# Reading a nanobody interface, substitution by substitution

The nanobody covers a patch of strands, helices and loops on the Xcc1710-like domain-containing protein of Thiolapillus brandeum, where hydrophobic side chains mingle with charged ones.

Target: MKFAQDHINSKYVIEACEPGRIQVASQIFSHNMLIMPERLLQPWEVTSMDELSTRQLHALATHEPDVIILGTGQHQVFPHPSLFKPLMQAGIGWEVMPTDAACRTYNILHGEDRRVLAALIL

Starting nanobody: QVQLVESGGGLVQAGDSLRLACAASGITLSTRNTGWFRQAPGKEREYIARILALLNEAYYADSVKGRYTISRDNAKNTAYLQMNSLKPEDTANYYCAAEQNKYGFSGEFVSAYWGQGTQVTVSS

Predicted complex (target, then binder):
């Protein structure tokens, strides 16, 4: 069964998303984090949407995703678009949404083999 | 040619309701993130509501939550904004926006198609 081995080795899928907690690879994480199909990075240095900067968004671009899904926590935040100039200049799409929606969006995009990075504030 | 045309604006009194429509041609709204924004004189454009097409879920700015409802009629390729309990502070030009790419994310409507707007004026 060649396909089963490939799925085990290559994909991080978000298994559960609750306030302050997210389950990936049968582990519970409680820190803000970045998720890509091939890697997890935690803790993410960004602690809240108020502290998100253009420098930190530029750092996300260095992972070269096609799209970044930003989960803003339990409360939706809609930042001024100028904050995302580094992503625009890199040709990287993005969307901002509550973290539970971000988790579901990541799984859908990942399942479509899109190069997605989820940046999650829990 | 892609075109978004807002309608339904007007002059109303505080407490009234209005329903705005955004008729689309040249694109299909059901597969695109669609949103409503407004701009009051001397202020920057403000996010109000949107439907995320991939999830088919609606989200609202805090300033209008509970008073406004975004919806779509896919057969008519039209988005709506139902506005209840209007206040003078809701006076603004209201814009419809749709992302250019099917199930795409340009970056919070930065590269969206935009309508020309419809004026809503709420007198006290």
């Amino acid at each position: 069964m060649k396909f089963a081995q490939d799925h085990i080795n290559s994909k991080y899928v978000i298994e559960a998303c609750e306030p302050g907690r997210i389950q990936v690879a049968s582990q519970i994480f409680s820190h803000n984090m970045l998720i890509m199909p091939e890697r997890l990075l935690q803790p993410w240095e960004v602690t809240s949407m108020d502290e998100l900067s253009t420098r930190q968004l530029h750092a996300l671009a260095t992972h070269e995703p096609d799209v970044i899904i930003l989960g803003t926590g339990q409360h939706q935040v809609f930042p001024h678009p100028s904050l995302f100039k580094p992503l625009m200049q890199a040709g990287i799409g993005w969307e901002v949404m509550p973290t539970d929606a971000a988790c579901r969006t990541y799984n859908i995009l990942h399942g479509e083999d899109r190069r997605v990075l989820a940046a999650l504030i829990l | 040619q892609v075109q978004l045309v807002e309608s339904g604006g007007g002059l109303v009194q505080a407490g009234d309701s209005l329903r705005l429509a955004c008729a689309a041609s040249g694109i299909t709204l059901s597969t695109r993130n669609t949103g409503w924004f407004r701009q009051a004189p001397g202020k920057e454009r403000e996010y109000i509501a949107r439907i995320l097409a991939l999830l088919n879920e609606a989200y609202y700015a805090d300033s209008v939550k509970g008073r406004y409802t975004i919806s779509r009629d896919n057969a008519k390729n039209t988005a709506y904004l139902q506005m209840n309990s209007l206040k003078p502070e809701d006076t603004a030009n209201y814009y419809c926006a749709a992302e250019q790419n099917k199930y795409g994310f340009s970056g919070e409507f930065v590269s969206a198609y935009w309508g020309q707007g419809t004026q809503v004026t709420v007198s006290s």

All structures and binding changes here are computed predictions, not experimental observations. Numbering is sequential along each chain, with no antibody scheme applied. Each mutant is made from, and compared with, the best design so far, called the parent.

## N33K

Binder Asn33, in CDR1, only grazes target Glu95. When N33K is introduced, the predicted complex is far weaker. No reliable pose emerges. Lysine looks like a natural partner for glutamate, but may be too long for this spot.

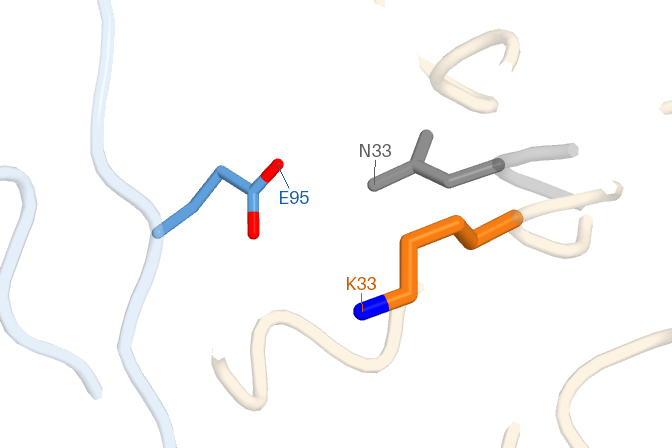
N33K beside target Glu95, with the old side chain gray, the new one orange and target residues blue. The close-ups each come from a single predicted structure, whose polar contacts are dashed; the discussion ignores those that don't recur across predictions.

## N101T and E108G

In CDR3, Asn101 has no steady target contact, while Glu108 lies against target Phe78 and Trp94. If you make N101T and E108G, predicted binding goes up, and this mutant becomes the parent. Thr101 stays off the target, and Gly108 just brushes Phe78, Trp94 and Glu95. Removing a carboxylate from this aromatic, acidic neighbourhood may help, though neither substitution is tested alone.

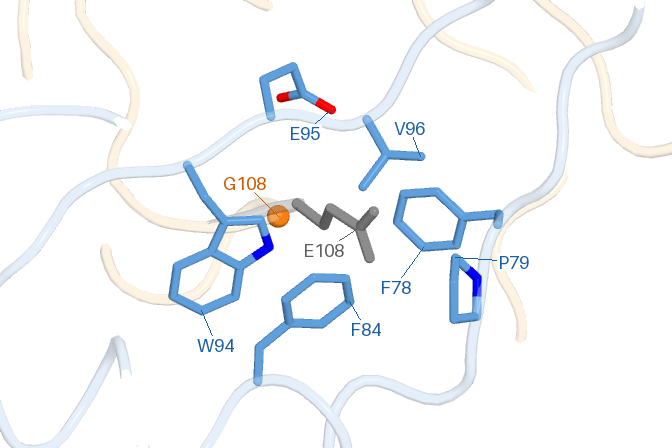
E108G near target Phe78, Trp94 and Glu95.

## L52F and Y59G

In CDR2, Leu52 rests on target Glu95 and Met97, and Tyr59 on Pro98. If the binder takes on L52F and Y59G, its engagement will likely be impaired. Phe52 keeps only Met97, and Gly59 has no lasting contact. New framework contacts with target Gln76 and His75 apparently cannot make up for the lost packing.

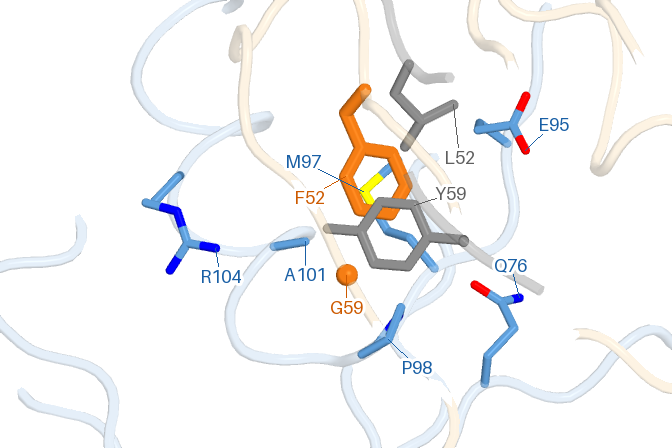
L52F and Y59G with target Glu95, Met97 and Pro98.

## L54W

CDR2's Leu54 meets the target helix at Ile108 and Leu109. The predicted verdict on L54W is detrimental. Tryptophan keeps both partners and reaches Glu112, but binder Leu55 loses target Ala101 and binder Phe105 loses Thr105. The bulky ring may nudge its neighbours off the helix.

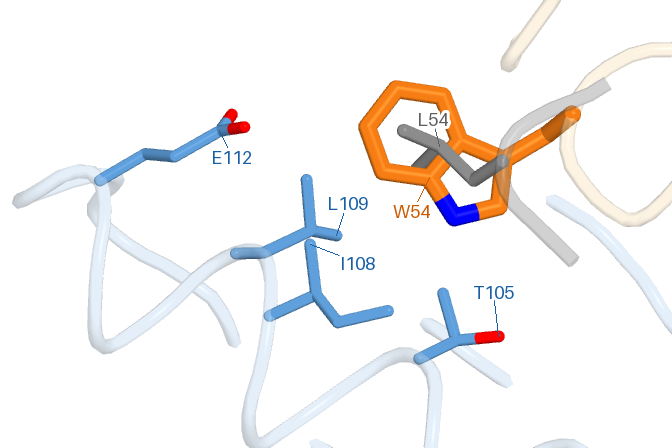
L54W against target Ile108, Leu109 and Glu112.

## L52I and Y59K

These substitutions replace the leucine on target Glu95 and Met97 and the tyrosine on Pro98. The mutant is predicted to bind far less strongly than the parent, with no dependable pose. Isoleucine branches closer to the backbone, and lysine trades a flat ring for a charge; either could spoil the fit.

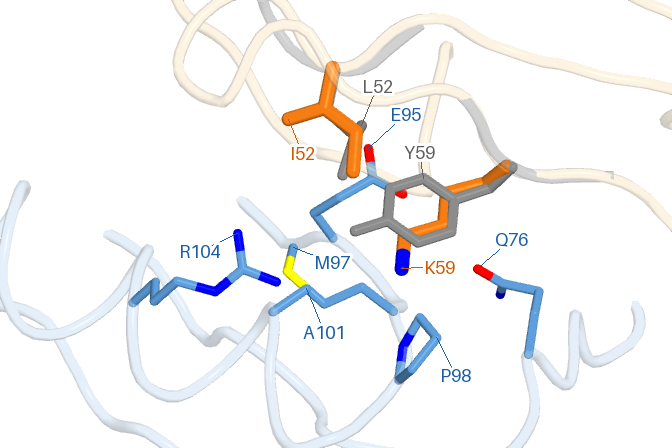
L52I and Y59K laid onto the parent's pose, near target Glu95, Met97 and Pro98.

## E99D and G107Y

In CDR3, Glu99 sits near the like charge of target Glu95, and Gly107 forms a backbone hydrogen bond with Trp94. With E99D and G107Y, the binder is expected to bind about as tightly, so the parent stays.

Asp99 makes no steady contact. Tyr107 keeps the backbone bond, hydrogen-bonds to Pro79's backbone and fills space among Phe78, Phe84 and Val96. However, binder Arg50 loses its bond to target Gln76, and Leu52 and Leu54 each lose a partner, so gains and losses may cancel.

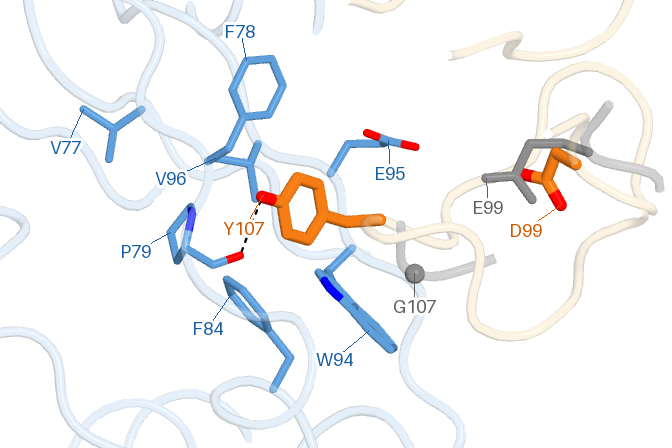
E99D and G107Y with target Phe78, Pro79, Phe84, Trp94 and Glu95.

## L52A

This substitution trims the binder leucine lying across target Glu95 and Met97. When L52A is introduced, the modelled complex is much weaker and has no well-defined pose. Alanine probably leaves a cavity. Together with the paired phenylalanine and isoleucine mutants, this suggests that leucine's size and shape suit the site.

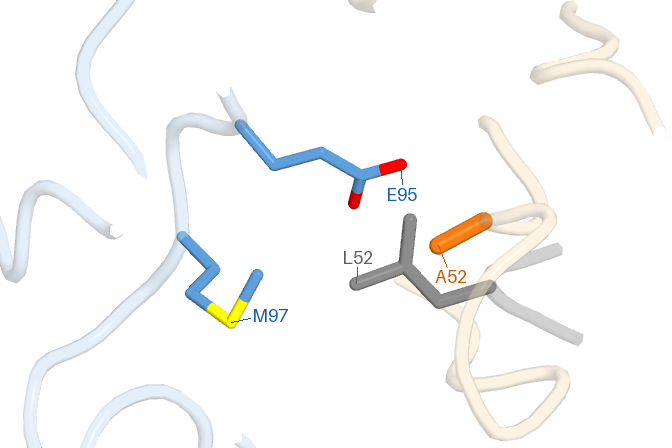
L52A beside target Glu95 and Met97.

## F105L and G107D

CDR3's Phe105 nestles among target Val67, Ile69, Trp94, Glu95, Thr105 and Leu109, while Gly107 bonds to Trp94's backbone. If you make F105L and G107D, predicted binding drops sharply. Leu105 only skims Asp66 and Gly93. Asp107 leans on Trp94, and the backbone bond passes to binder Ser106. The loop seems to slip, whether from losing the ring or gaining a charge near Glu95.

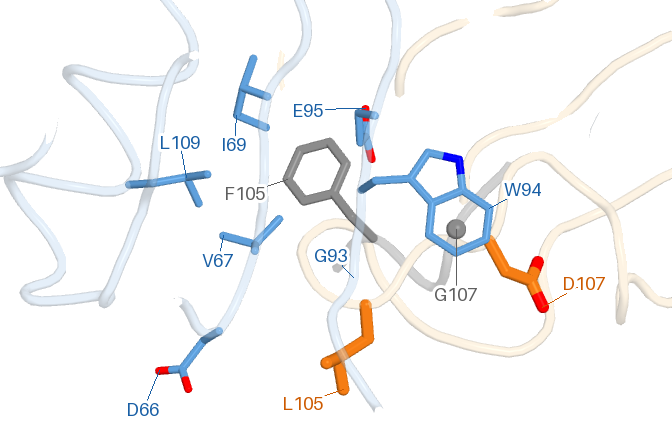
F105L and G107D with target Asp66, Val67, Ile69, Gly93 and Trp94.

## R50S and G108Y

CDR2's Arg50 forms a salt bridge with target Glu95 and hydrogen bonds to Gln76 and Val96's backbone; Gly108 lightly touches Phe78, Trp94 and Glu95. If the binder takes on R50S and G108Y, its engagement will likely suffer. Tyr108 settles against Phe78 and Val96, but Ser50 holds nothing steadily. The new packing probably cannot replace arginine's polar network.

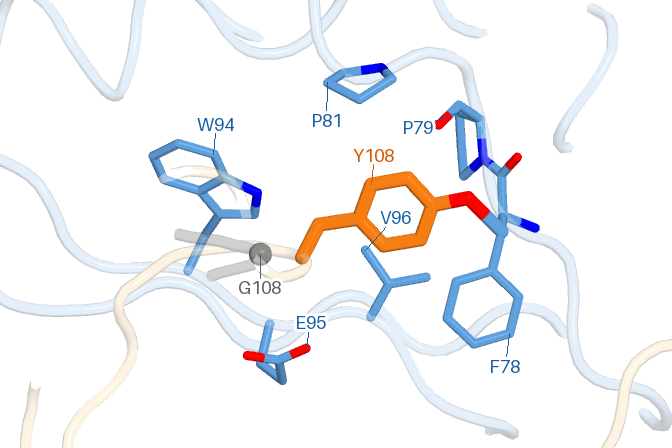
G108Y near target Phe78, Trp94 and Val96.

## E57R

Glu57, in CDR2, forms a salt bridge with target Arg104. The computed verdict on E57R is strongly detrimental, and no convincing pose is found. Reversing the charge presumably turns attraction into repulsion.

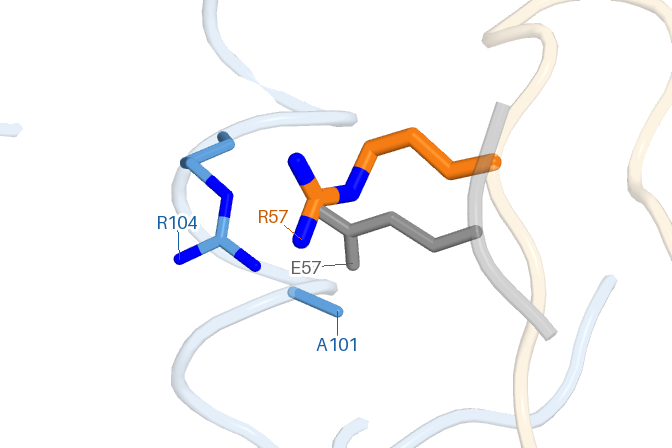
E57R beside target Ala101 and Arg104.

## L55Y and E57S

CDR2's Leu55 lies on target Ala101 and Arg104, next to the Glu57 salt bridge. The mutant carrying L55Y and E57S is predicted to bind much less strongly than the parent, and its pose is uncertain. Serine cannot supply the negative charge, and tyrosine may crowd the helix; their effects cannot be separated.

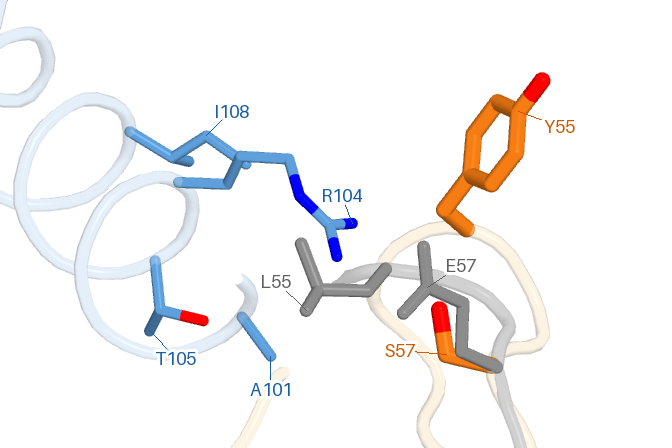
L55Y and E57S laid onto the parent's pose, near target Ala101 and Arg104.

## K102A and S106T

In CDR3, Lys102 has no stable target contact, and Ser106 grazes target Trp94. With K102A and S106T, the binder is expected to bind more tightly, and both are carried forward. Neither position gains a partner, though binder Phe105 picks up target Gly93 and Leu54 loses Leu109. The contacts do not explain the gain; loop conformation might.

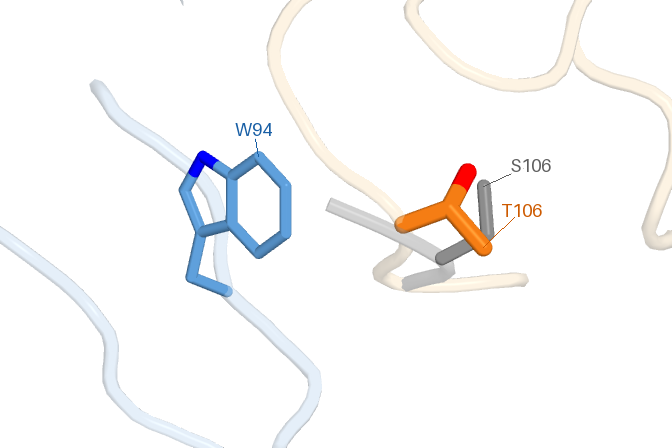
S106T beside target Trp94.

## F105W

Binder Phe105 occupies the hollow around target Val67, Ile69 and Leu109, and both packs against Trp94 and bonds to its backbone. When F105W is introduced, the predicted complex is weaker. Tryptophan keeps the bond and most partners but no longer packs against Trp94. With the earlier leucine mutant, this suggests a hollow sized for phenylalanine.

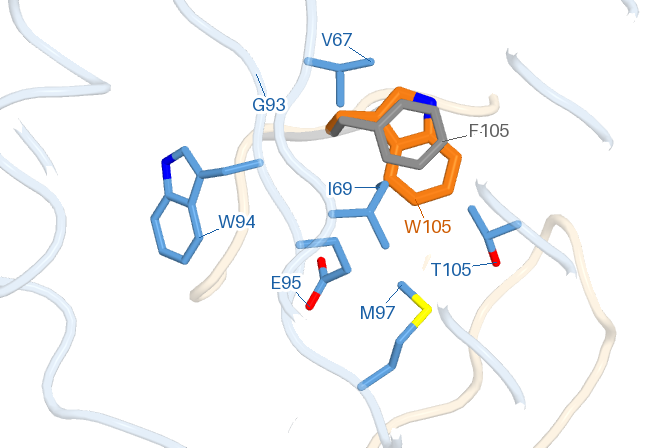
F105W among target Val67, Ile69, Gly93 and Trp94.

## Y59S and G107R

Binder Tyr59 covers target Pro98, and Gly107 pairs with Trp94's backbone. If you make Y59S and G107R, predicted binding falls steeply, leaving no trustworthy pose. Serine gives up the ring, while arginine brings a charge into aromatic surroundings. Either may be responsible.

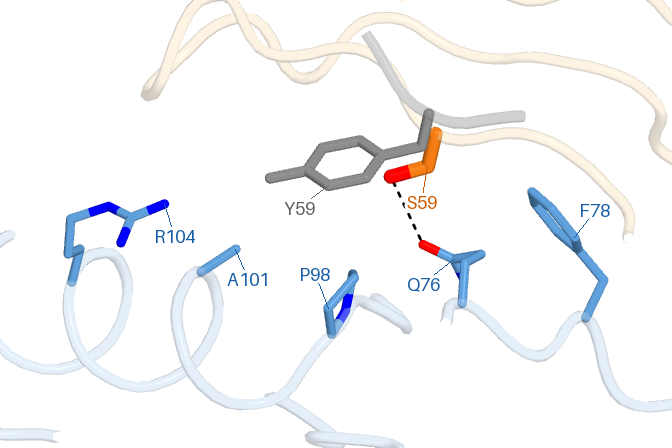
Y59S near target Gln76 and Pro98.

## E99D

Binder Glu99, still close to target Glu95, is now shortened on its own. If the binder takes on E99D, its engagement will likely be enhanced, and this mutant becomes the parent. Binder Tyr60 gains a backbone hydrogen bond to target Gln76, while Phe105 loses touch with Glu95. The shorter side chain may ease repulsion, but the two acids remain close, so that explanation is tentative. G107Y may have masked this benefit earlier, although the parent differed too.

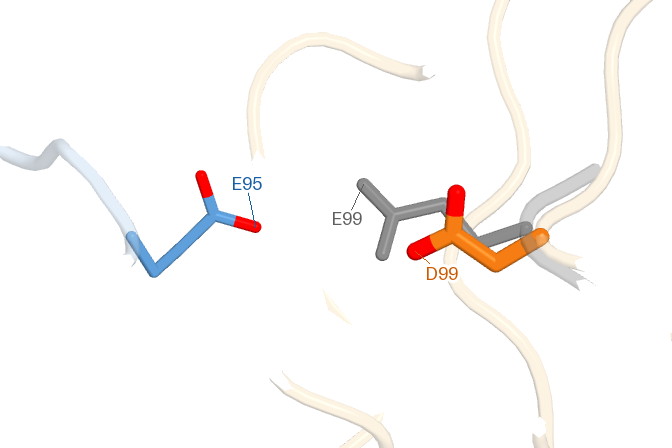
E99D beside target Glu95.

## R50P

Binder Arg50 ties together target Gln76, Glu95 and Val96 and rests against Phe78. The predicted verdict on R50P is severely detrimental. Proline retains only Phe78, while framework Phe37 loses that ring and Tyr47 loses Gln76. Like serine, proline cannot make arginine's polar bonds, and it may also distort the binder's strand.

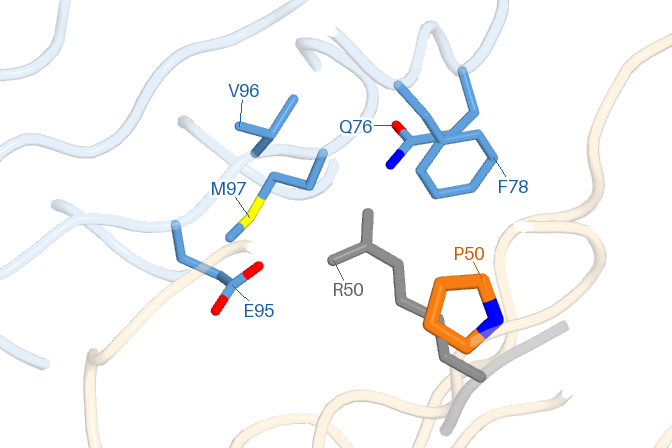
R50P with target Gln76, Phe78, Glu95 and Val96.

## The resulting design

The best design carries E99D, N101T, K102A, S106T and E108G, all in CDR3. It is predicted to bind far better than the starting nanobody, with a confidently modelled interface.

Final nanobody: QVQLVESGGGLVQAGDSLRLACAASGITLSTRNTGWFRQAPGKEREYIARILALLNEAYYADSVKGRYTISRDNAKNTAYLQMNSLKPEDTANYYCAADQTAYGFTGGFVSAYWGQGTQVTVSS

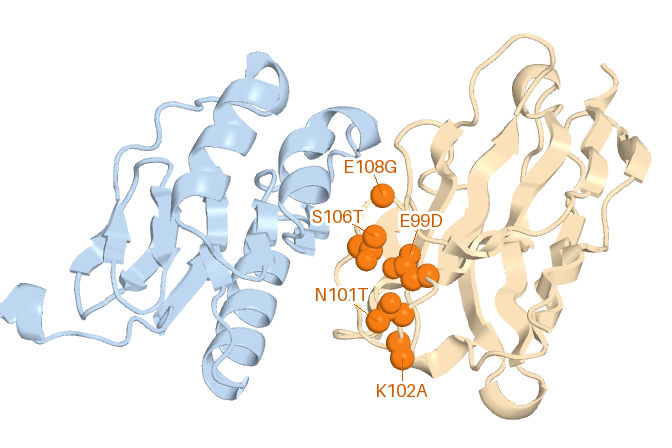
The final complex, with the target pale blue, the binder pale orange and the substituted side chains as orange spheres.

## What this target wants from a binder

The predictions favor two charged anchors: Arg50 for target Glu95, Gln76 and Val96, and Glu57 opposite Arg104. Beside them, Asn33 hydrogen-bonds to Glu95 in the final model, and lysine there is disfavored.

The hydrophobic positions favor fit over bulk: Leu52 on target Met97, Leu54 on Ile108, and Phe105 against Val67, Ile69 and Leu109. Leu55 on the helix and Tyr59 on Pro98 also look worth keeping, though they are only changed in pairs. The backbones of binder Phe105 and Gly107 bond to target Trp94, while Phe37 and Tyr47 cover Phe78.

Predicted gains come from CDR3 positions with little or dispensable contact: aspartate at 99 and, tested in pairs, small uncharged residues at 101, 102, 106 and 108. The predictions argue against removing either salt bridge, resizing the well-fitted hydrophobic side chains and, less certainly, putting a charge at 107.